User: What surface does this minibinder cover on its target, a thioesterase from Pseudomonas?

Target sequence: MSNLLEFRFFVEPSWMDNYGHMTATRYVTVFDDCSIKLLKFYGLGKDYQQKSNCGFFTVDLRTQFLRELKEGEPLVVTARIVEVGHKKVITYYEMIRQSDNTLAATHAQITVHVDLQTRRSIPMPETARVTLEEALQEHSESPLPGDIFSSMLSEKS

Starting binder: MDEEEFIKAVIKKLIEFFKERGLNISEEELEEIWREVLEKHPDLPFADTLHVFVNRAFRVVMRRNGIEDPDLADELWQAMYELLQ

Computed backbone of the complex, before any changes:
Amino acid sequence: MSNLLEFRFFVEPSWMDNYGHMTATRYVTVFDDCSIKLLKFYGLGKDYQQKSNCGFFTVDLRTQFLRELKEGEPLVVTARIVEVGHKKVITYYEMIRQSDNTLAATHAQITVHVDLQTRRSIPMPETARVTLEEALQEHSESPLPGDIFSSMLSEKS
Amino acid sequence: MDEEEFIKAVIKKLIEFFKERGLNISEEELEEIWREVLEKHPDLPFADTLHVFVNRAFRVVMRRNGIEDPDLADELWQAMYELLQ
Repeated sequence: MSNLLEFRFFVEPSWMDNYGHMTATRYVTVFDDCSIKLLKFYGLGKDYQQKSNCGFFTVDLRTQFLRELKEGEPLVVTARIVEVGHKKVITYYEMIRQSDNTLAATHAQITVHVDLQTRRSIPMPETARVTLEEALQEHSESPLPGDIFSSMLSEKS
Repeated sequence: MDEEEFIKAVIKKLIEFFKERGLNISEEELEEIWREVLEKHPDLPFADTLHVFVNRAFRVVMRRNGIEDPDLADELWQAMYELLQ
């Protein structure tokens, strides 16, 4: 069993475009759903939000679409924390088609801790930060691809 | 209730929570996890150390059973917050 989280899906009929392939927005929706599941797994879901009046908001993401997916294909999405800051968390995901173990898409996401009343970012309390740092340490035992947030617009050559 | 009595109550509650759901972890395993958390985070306040402990215990049980269940995590934290009040 890997040190990473794994979430399982089947490609739903309603996710198809006119060509019979999963639409780009549905890849992103699945990845975003996994980001919510990751936070829940570490105790930062609904109860955290209600008691602290804080939440985690996505402020940036990058999705790379590598393979087309068809209705009914079984998927595994691996999820991991790659950086924990005072106010932000960077997470990384890989969508794998289980039938042939093919990497179908990758996703990186930056979320910030936000006070829901003021709508401003604020540092995480120690409980959240330490929990996420322990998860980061556990996940860091698995290799990470190179620069997962290299700018698409910074291609120099 | 002092901190040693409180951690014993938390351990008991964790065992009950998992057992009710067909999942198992022993008192000895939880005591070992608690000691490991204390060693790794010697300067954390007790309440923060408890939260780290509960989360780590949950992850051990999930990994042992080959599952990732975020909704079960929500249930666990609800049960723990009731005890921690």

Expert: It covers two helical stretches of the target, one around Lys40 and Phe41, the other running from Thr127 to the acidic Glu134 and Glu138, plus a nearby strand and the region around Asp47. The 85-residue binder uses mainly its third and fourth helices. All structures and outcomes here are computed, and none has been checked by experiment.

User: What happens in the first trial, with p.Ala73Ser and p.Gln78Ser?

Expert: The predicted effect is strongly positive, and this becomes the working design. In helix 4, Ser73 keeps alanine's contact with target Phe41 and adds hydrogen bonds to the backbone of Lys40 and Phe41. Ser78 hydrogen-bonds to target Asp47, which glutamine only grazed. Small hydroxyl groups seem to suit this close approach, though neither substitution can take sole credit.

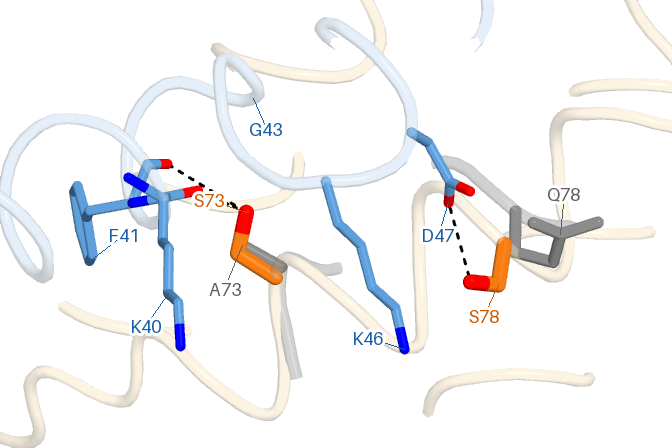
The substitutions p.Ala73Ser and p.Gln78Ser, with old side chains gray, new ones orange, and target residues including Lys40, Phe41 and Asp47 blue. Each close-up shows one of several predicted models, with close polar atoms joined by dashes; the text counts only contacts that most of the models share.

User: What about p.His41Tyr with p.Leu44Met?

Expert: Their predicted effect is positive, so both are kept. In the loop before helix 3, Tyr41 retains histidine's contacts with target Val130 and Glu134, including the hydrogen bond to Glu134. Met44 lies against target Glu126, whereas leucine met Val130. The longer side chains may fit better, but the contacts offer no clear explanation.

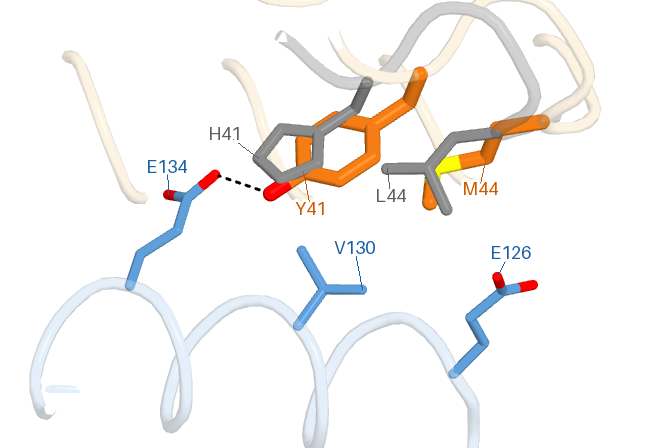
The substitutions p.His41Tyr and p.Leu44Met beside target Glu126, Val130 and Glu134.

User: And p.Arg59Tyr?

Expert: This has a strongly negative predicted effect, so arginine stays. From helix 3, Arg59 touches target Tyr42 and forms salt bridges with Glu134 and Glu138. Tyrosine reaches target Phe41 and hydrogen-bonds to Glu138, but a neutral ring probably cannot replace a positive charge at this acidic patch.

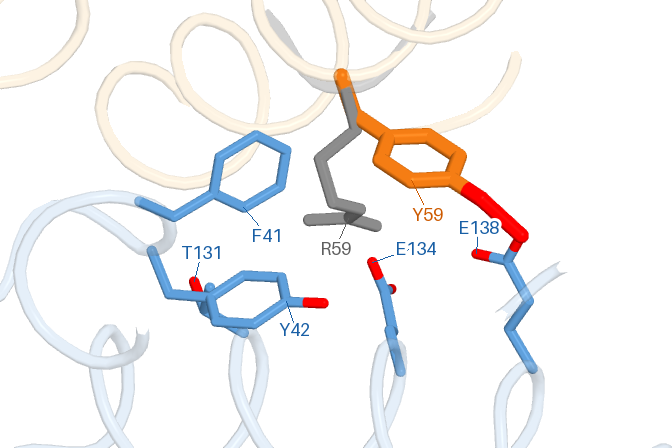
The substitution p.Arg59Tyr near target Phe41, Tyr42, Glu134 and Glu138.

User: How do p.Asp48Ile and p.Asp69Glu fare?

Expert: The prediction is strongly negative, and neither is kept. In helix 3, Ile48 still meets target Thr127 and replaces a possible repulsion from Glu126 with packing. Loop residue 69 loses its faint contact with target Phe41. Elsewhere, binder Asp74 loses its salt bridge to target Lys40, which may outweigh any local relief.

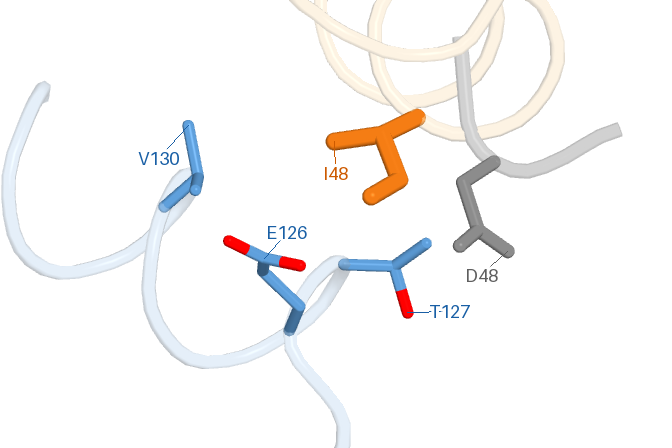
The substitution p.Asp48Ile beside target Glu126, Thr127 and Val130.

User: What does p.Trp77Met do?

Expert: Its predicted effect is positive, and it joins the working design. Both side chains rest against target Gly43 from helix 4. Elsewhere, binder Asp48 gains a hydrogen bond to target Thr127, and binder Asn55 gains one to the backbone of target Phe41. Slimmer, flexible methionine may let helix 3 settle more closely.

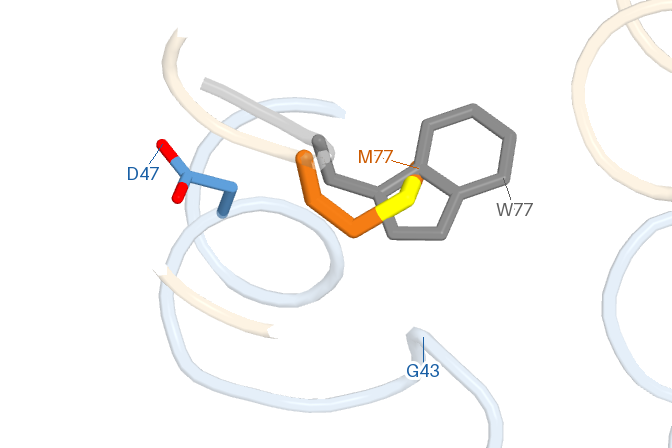
The substitution p.Trp77Met with target Gly43 and Asp47.

User: What about p.Ser73Met?

Expert: The predicted effect is negative, so serine remains. Methionine touches target Lys40, Phe41 and Gly43 but cannot reproduce serine's hydrogen bonds to the target backbone. Those from binder Asp48 and Asn55 also disappear, suggesting that bulk here disturbs the wider fit.

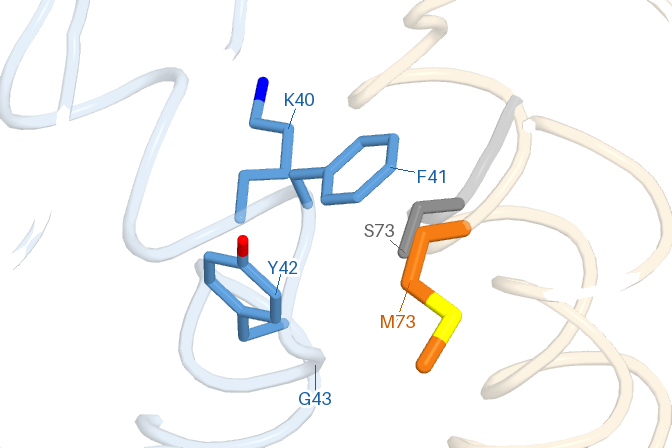
The substitution p.Ser73Met against target Lys40, Phe41 and Gly43.

User: And p.Glu68Arg together with p.Pro70Ala?

Expert: The pair is strongly negative in the predictions and is dropped. Loop residue Glu68 lies against target Leu5 and Phe41; arginine leaves Phe41, meets Leu5 and Glu6, and hydrogen-bonds to the Leu4 backbone. Ala70 trades proline's contact with target Phe7 for Phe41. Charge reversal or lost rigidity at the start of helix 4 could be responsible.

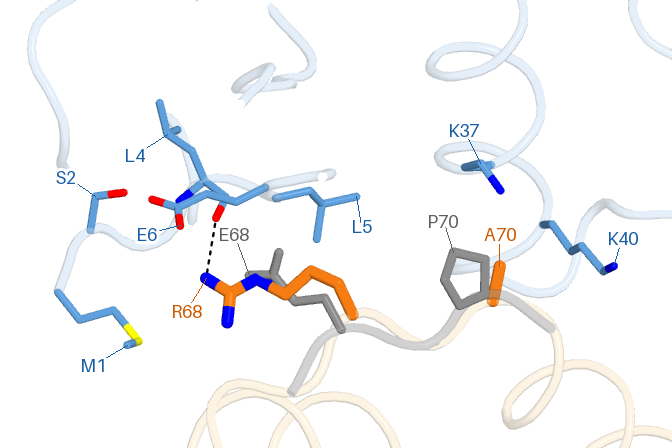
The substitutions p.Glu68Arg and p.Pro70Ala near target Leu4, Leu5, Glu6, Lys37 and Lys40.

User: How does p.Glu68Thr fare alone?

Expert: It has a large negative predicted effect, and glutamate stays. Threonine loses target Leu5 and only brushes Phe41. Its short, branched side chain probably lacks the reach to cover this hydrophobic patch.

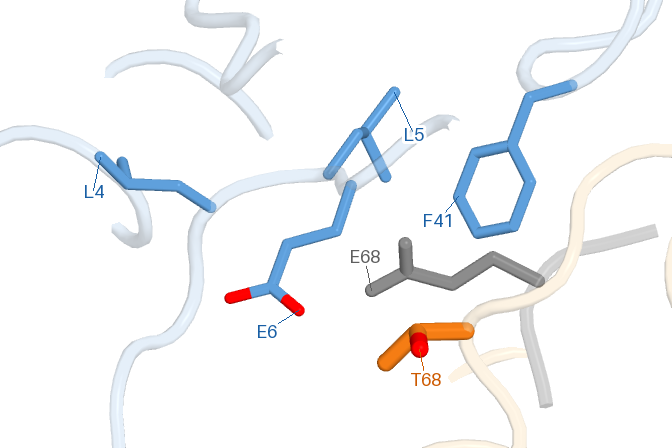
The substitution p.Glu68Thr near target Leu5 and Phe41.

User: What comes of p.Asp74Glu?

Expert: The predicted effect is about neutral, and the working design is unchanged. In helix 4, Asp74 forms a salt bridge with target Lys40. Glutamate still touches Lys40 but gives up that bridge, reaching target Gly45 and hydrogen-bonding to the Lys46 backbone. Binder Asp71 also loses its bridge to target Lys40. Gains and losses appear to cancel.

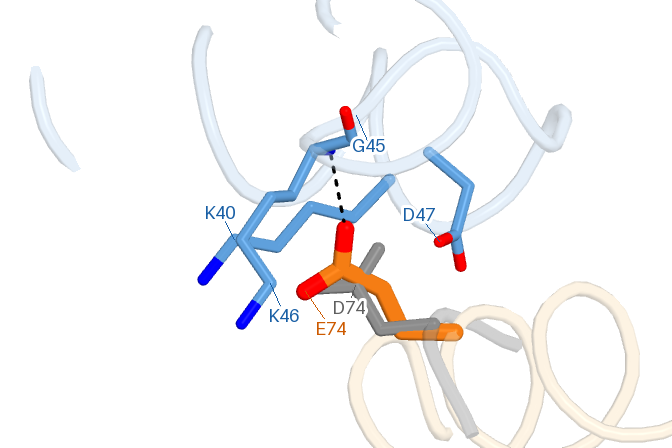
The substitution p.Asp74Glu beside target Lys40, Gly45 and Lys46.

User: What about p.Asp43His with p.Ser73Met?

Expert: This trial's predicted effect is negative, so neither carries forward. Loop residue 43 makes no lasting target contact in either form. Met73 touches target Phe41 and Gly43 but again forfeits serine's hydrogen bonds. Since it is also unfavorable alone, it is the likely cause.

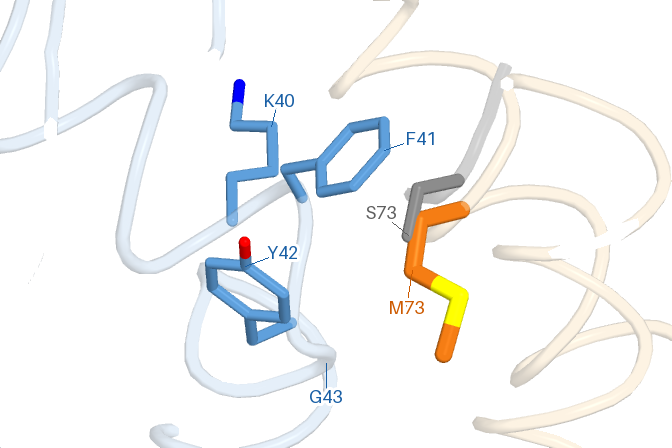
The substitution p.Ser73Met near target Phe41, Tyr42 and Gly43.

User: And combining p.Glu68Thr with p.Asp74Glu?

Expert: The predicted effect is strongly negative, and the pair is set aside. Thr68 loses target Leu5 and only skims Phe7 and Phe41. Glu74 exchanges the salt bridge to target Lys40 for hydrogen bonds to the backbone of Lys46 and Asp47, while nearing Asp47's negative charge. The single substitutions point to Thr68 as the main liability.

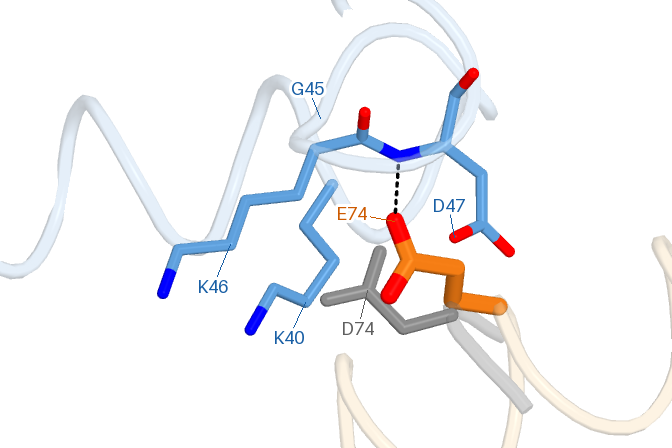
The substitution p.Asp74Glu with target Lys40, Lys46 and Asp47.

User: What if p.Val37Ile accompanies p.Asp74Glu?

Expert: The prediction is essentially neutral, and neither is adopted. Residue 37, in helix 2, has no stable target contact before or after. Glu74 again swaps its salt bridge for a hydrogen bond to the backbone of target Lys46, apparently a roughly even exchange despite the nearby charge of Asp47.

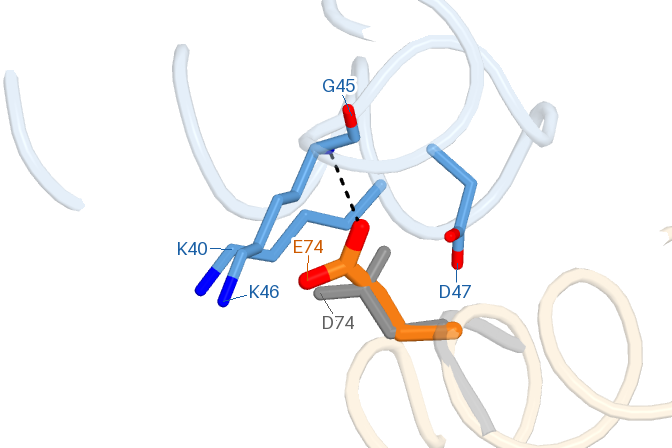
The substitution p.Asp74Glu among target Lys40, Gly45, Lys46 and Asp47.

User: How about p.Arg56Lys and p.Arg59Lys?

Expert: A strongly negative effect is predicted, so both arginines stay in helix 3. Lys56 preserves the salt bridge to target Glu134, but Lys59 pairs only with Glu138, whereas arginine also engages Glu134. Arginine's broad guanidinium group may span these carboxylates better, although this trial cannot separate the two positions.

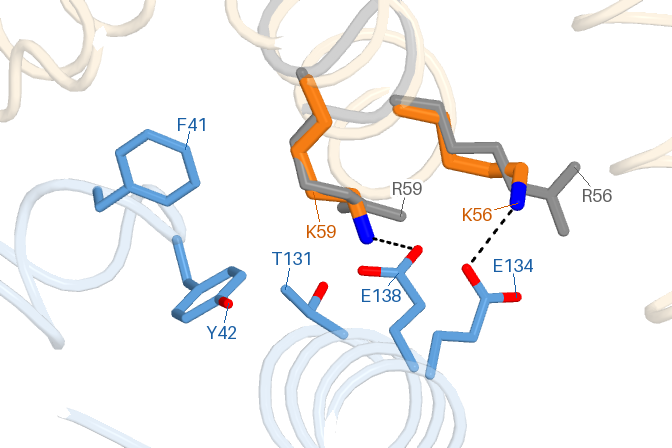
The substitutions p.Arg56Lys and p.Arg59Lys near target Tyr42, Glu134 and Glu138.

User: What follows from p.Asp69Lys with p.Pro70Gly?

Expert: Their predicted effect is strongly negative, and both are discarded. Lys69 loses aspartate's slight contact with target Phe41. Proline nestles against target Phe7, Lys37 and Lys40, while glycine scarcely reaches Lys37 and Phe41. Removing the ring plausibly costs both packing and backbone rigidity.

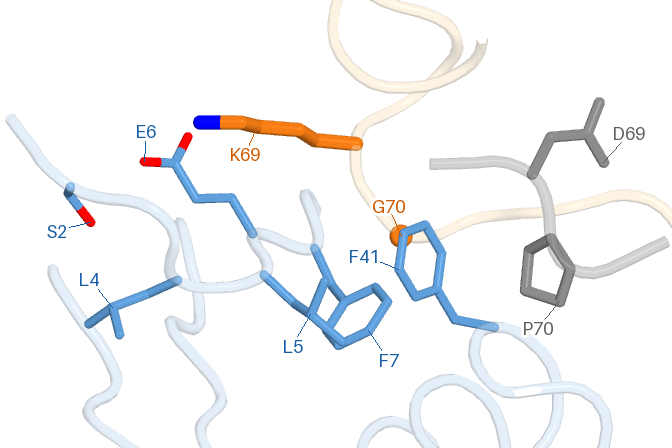
The substitutions p.Asp69Lys and p.Pro70Gly near target Leu5, Phe7 and Phe41, with the old binder overlaid on the new pose.

User: And p.Asp71Ser with p.Asp74Pro?

Expert: The computed effect is strongly negative, so the working design stands. Both aspartates form salt bridges with target Lys40. The variant cannot be placed reliably on the target, leaving its contacts unknown. Losing the charges could matter, as could a proline distorting helix 4.

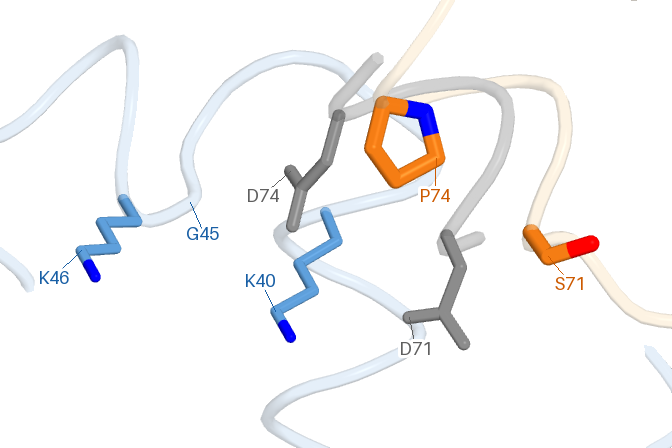
The substitutions p.Asp71Ser and p.Asp74Pro with target Lys40, Gly45 and Lys46.

User: What do p.Glu68Gln and p.Asp69Glu give?

Expert: They give a large negative predicted effect and are not retained. Gln68 keeps target Leu5 but loses Phe41, while residue 69 still only grazes Phe41. Binder Asp74 also loses its salt bridge to target Lys40. Even conservative changes in this loop may shift the neighboring helix.

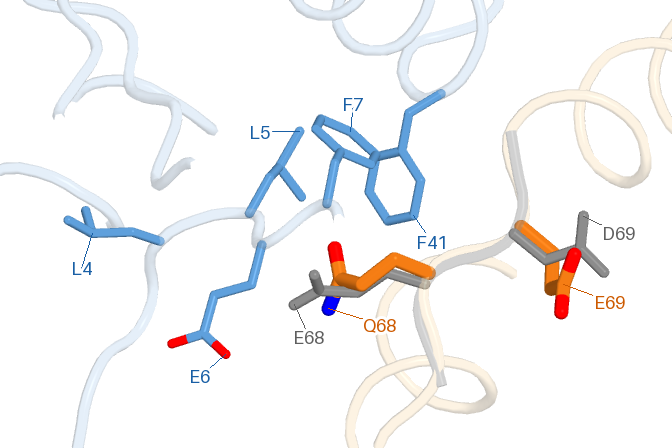
The substitutions p.Glu68Gln and p.Asp69Glu beside target Leu5, Phe7 and Phe41.

User: What about p.Met44Phe with p.Arg56Gln?

Expert: The predicted effect is strongly negative, and neither is kept. Phe44 touches target Glu126 and Val130, as methionine does in the current working design. Gln56 replaces the salt bridge to target Glu134 with a hydrogen bond. Lost charge is a plausible cause, though the bulkier ring may contribute.

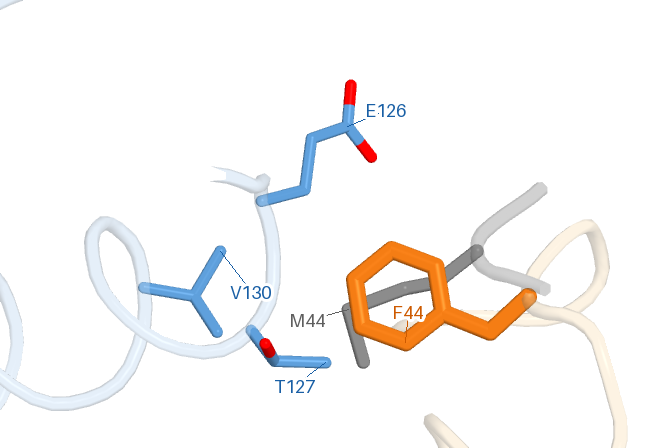
The substitution p.Met44Phe near target Glu126, Thr127 and Val130.

User: And p.Phe58Tyr with p.Arg59Lys?

Expert: The prediction is strongly negative, so both original residues stay. In helix 3, either ring at position 58 rests against target Phe41. Lys59 again retains the bridge to target Glu138 while losing Glu134. That recurring loss suggests arginine matters, but lysine is never tested alone.

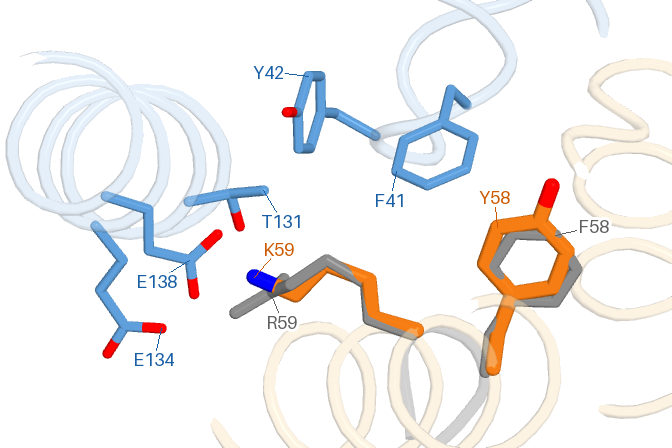
The substitutions p.Phe58Tyr and p.Arg59Lys beside target Phe41, Glu134 and Glu138.

User: Which design comes out best overall?

Expert: The one carrying p.His41Tyr, p.Leu44Met, p.Ala73Ser, p.Trp77Met and p.Gln78Ser. Its interface is confidently modelled, and its predicted improvement over the start is large.

Final binder: MDEEEFIKAVIKKLIEFFKERGLNISEEELEEIWREVLEKYPDMPFADTLHVFVNRAFRVVMRRNGIEDPDLSDELMSAMYELLQ

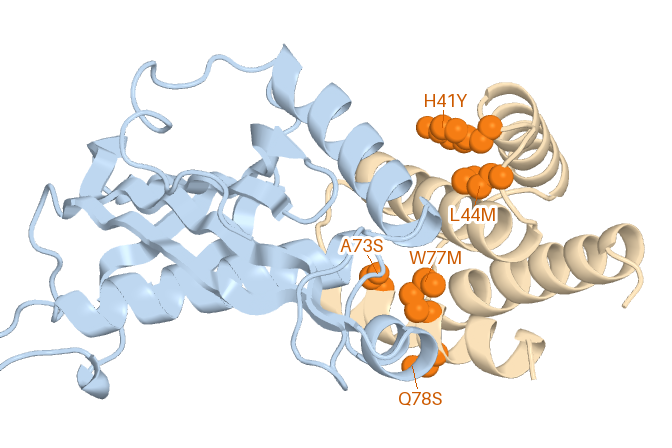
The whole final complex, with the target pale blue, the binder pale orange, and side chains that differ from the start as orange spheres.

User: What does this target want from a binder?

Expert: The predictions favor surrounding target Phe41 with binder Phe58, Met62 and Glu68, while binder Pro70 sits against target Phe7, Lys37 and Lys40. They also favor compact hydrogen-bonding side chains: binder Ser73 and Asn55 for the target backbone around Phe41, and Ser78 for target Asp47.

Charge pairing supports this center. Binder Arg56 and Arg59 serve the acidic patch of target Glu134 and Glu138, while binder Asp71 and Asp74 meet target Lys40, with glutamate tolerated at 74. On the binder's flanks, methionine is preferred to tryptophan at 77, and Tyr41 and Met44 are favored as a pair.

The predictions argue against methionine at binder position 73, threonine at 68 and tyrosine at 59. Paired substitutions also suggest avoiding lysine in place of the arginines, removal of Pro70, proline at 74, and other changes at 68 and 69. Here, preserving a charge or adding packing does not ensure better predicted binding; reach and hydrogen-bond geometry appear to matter too.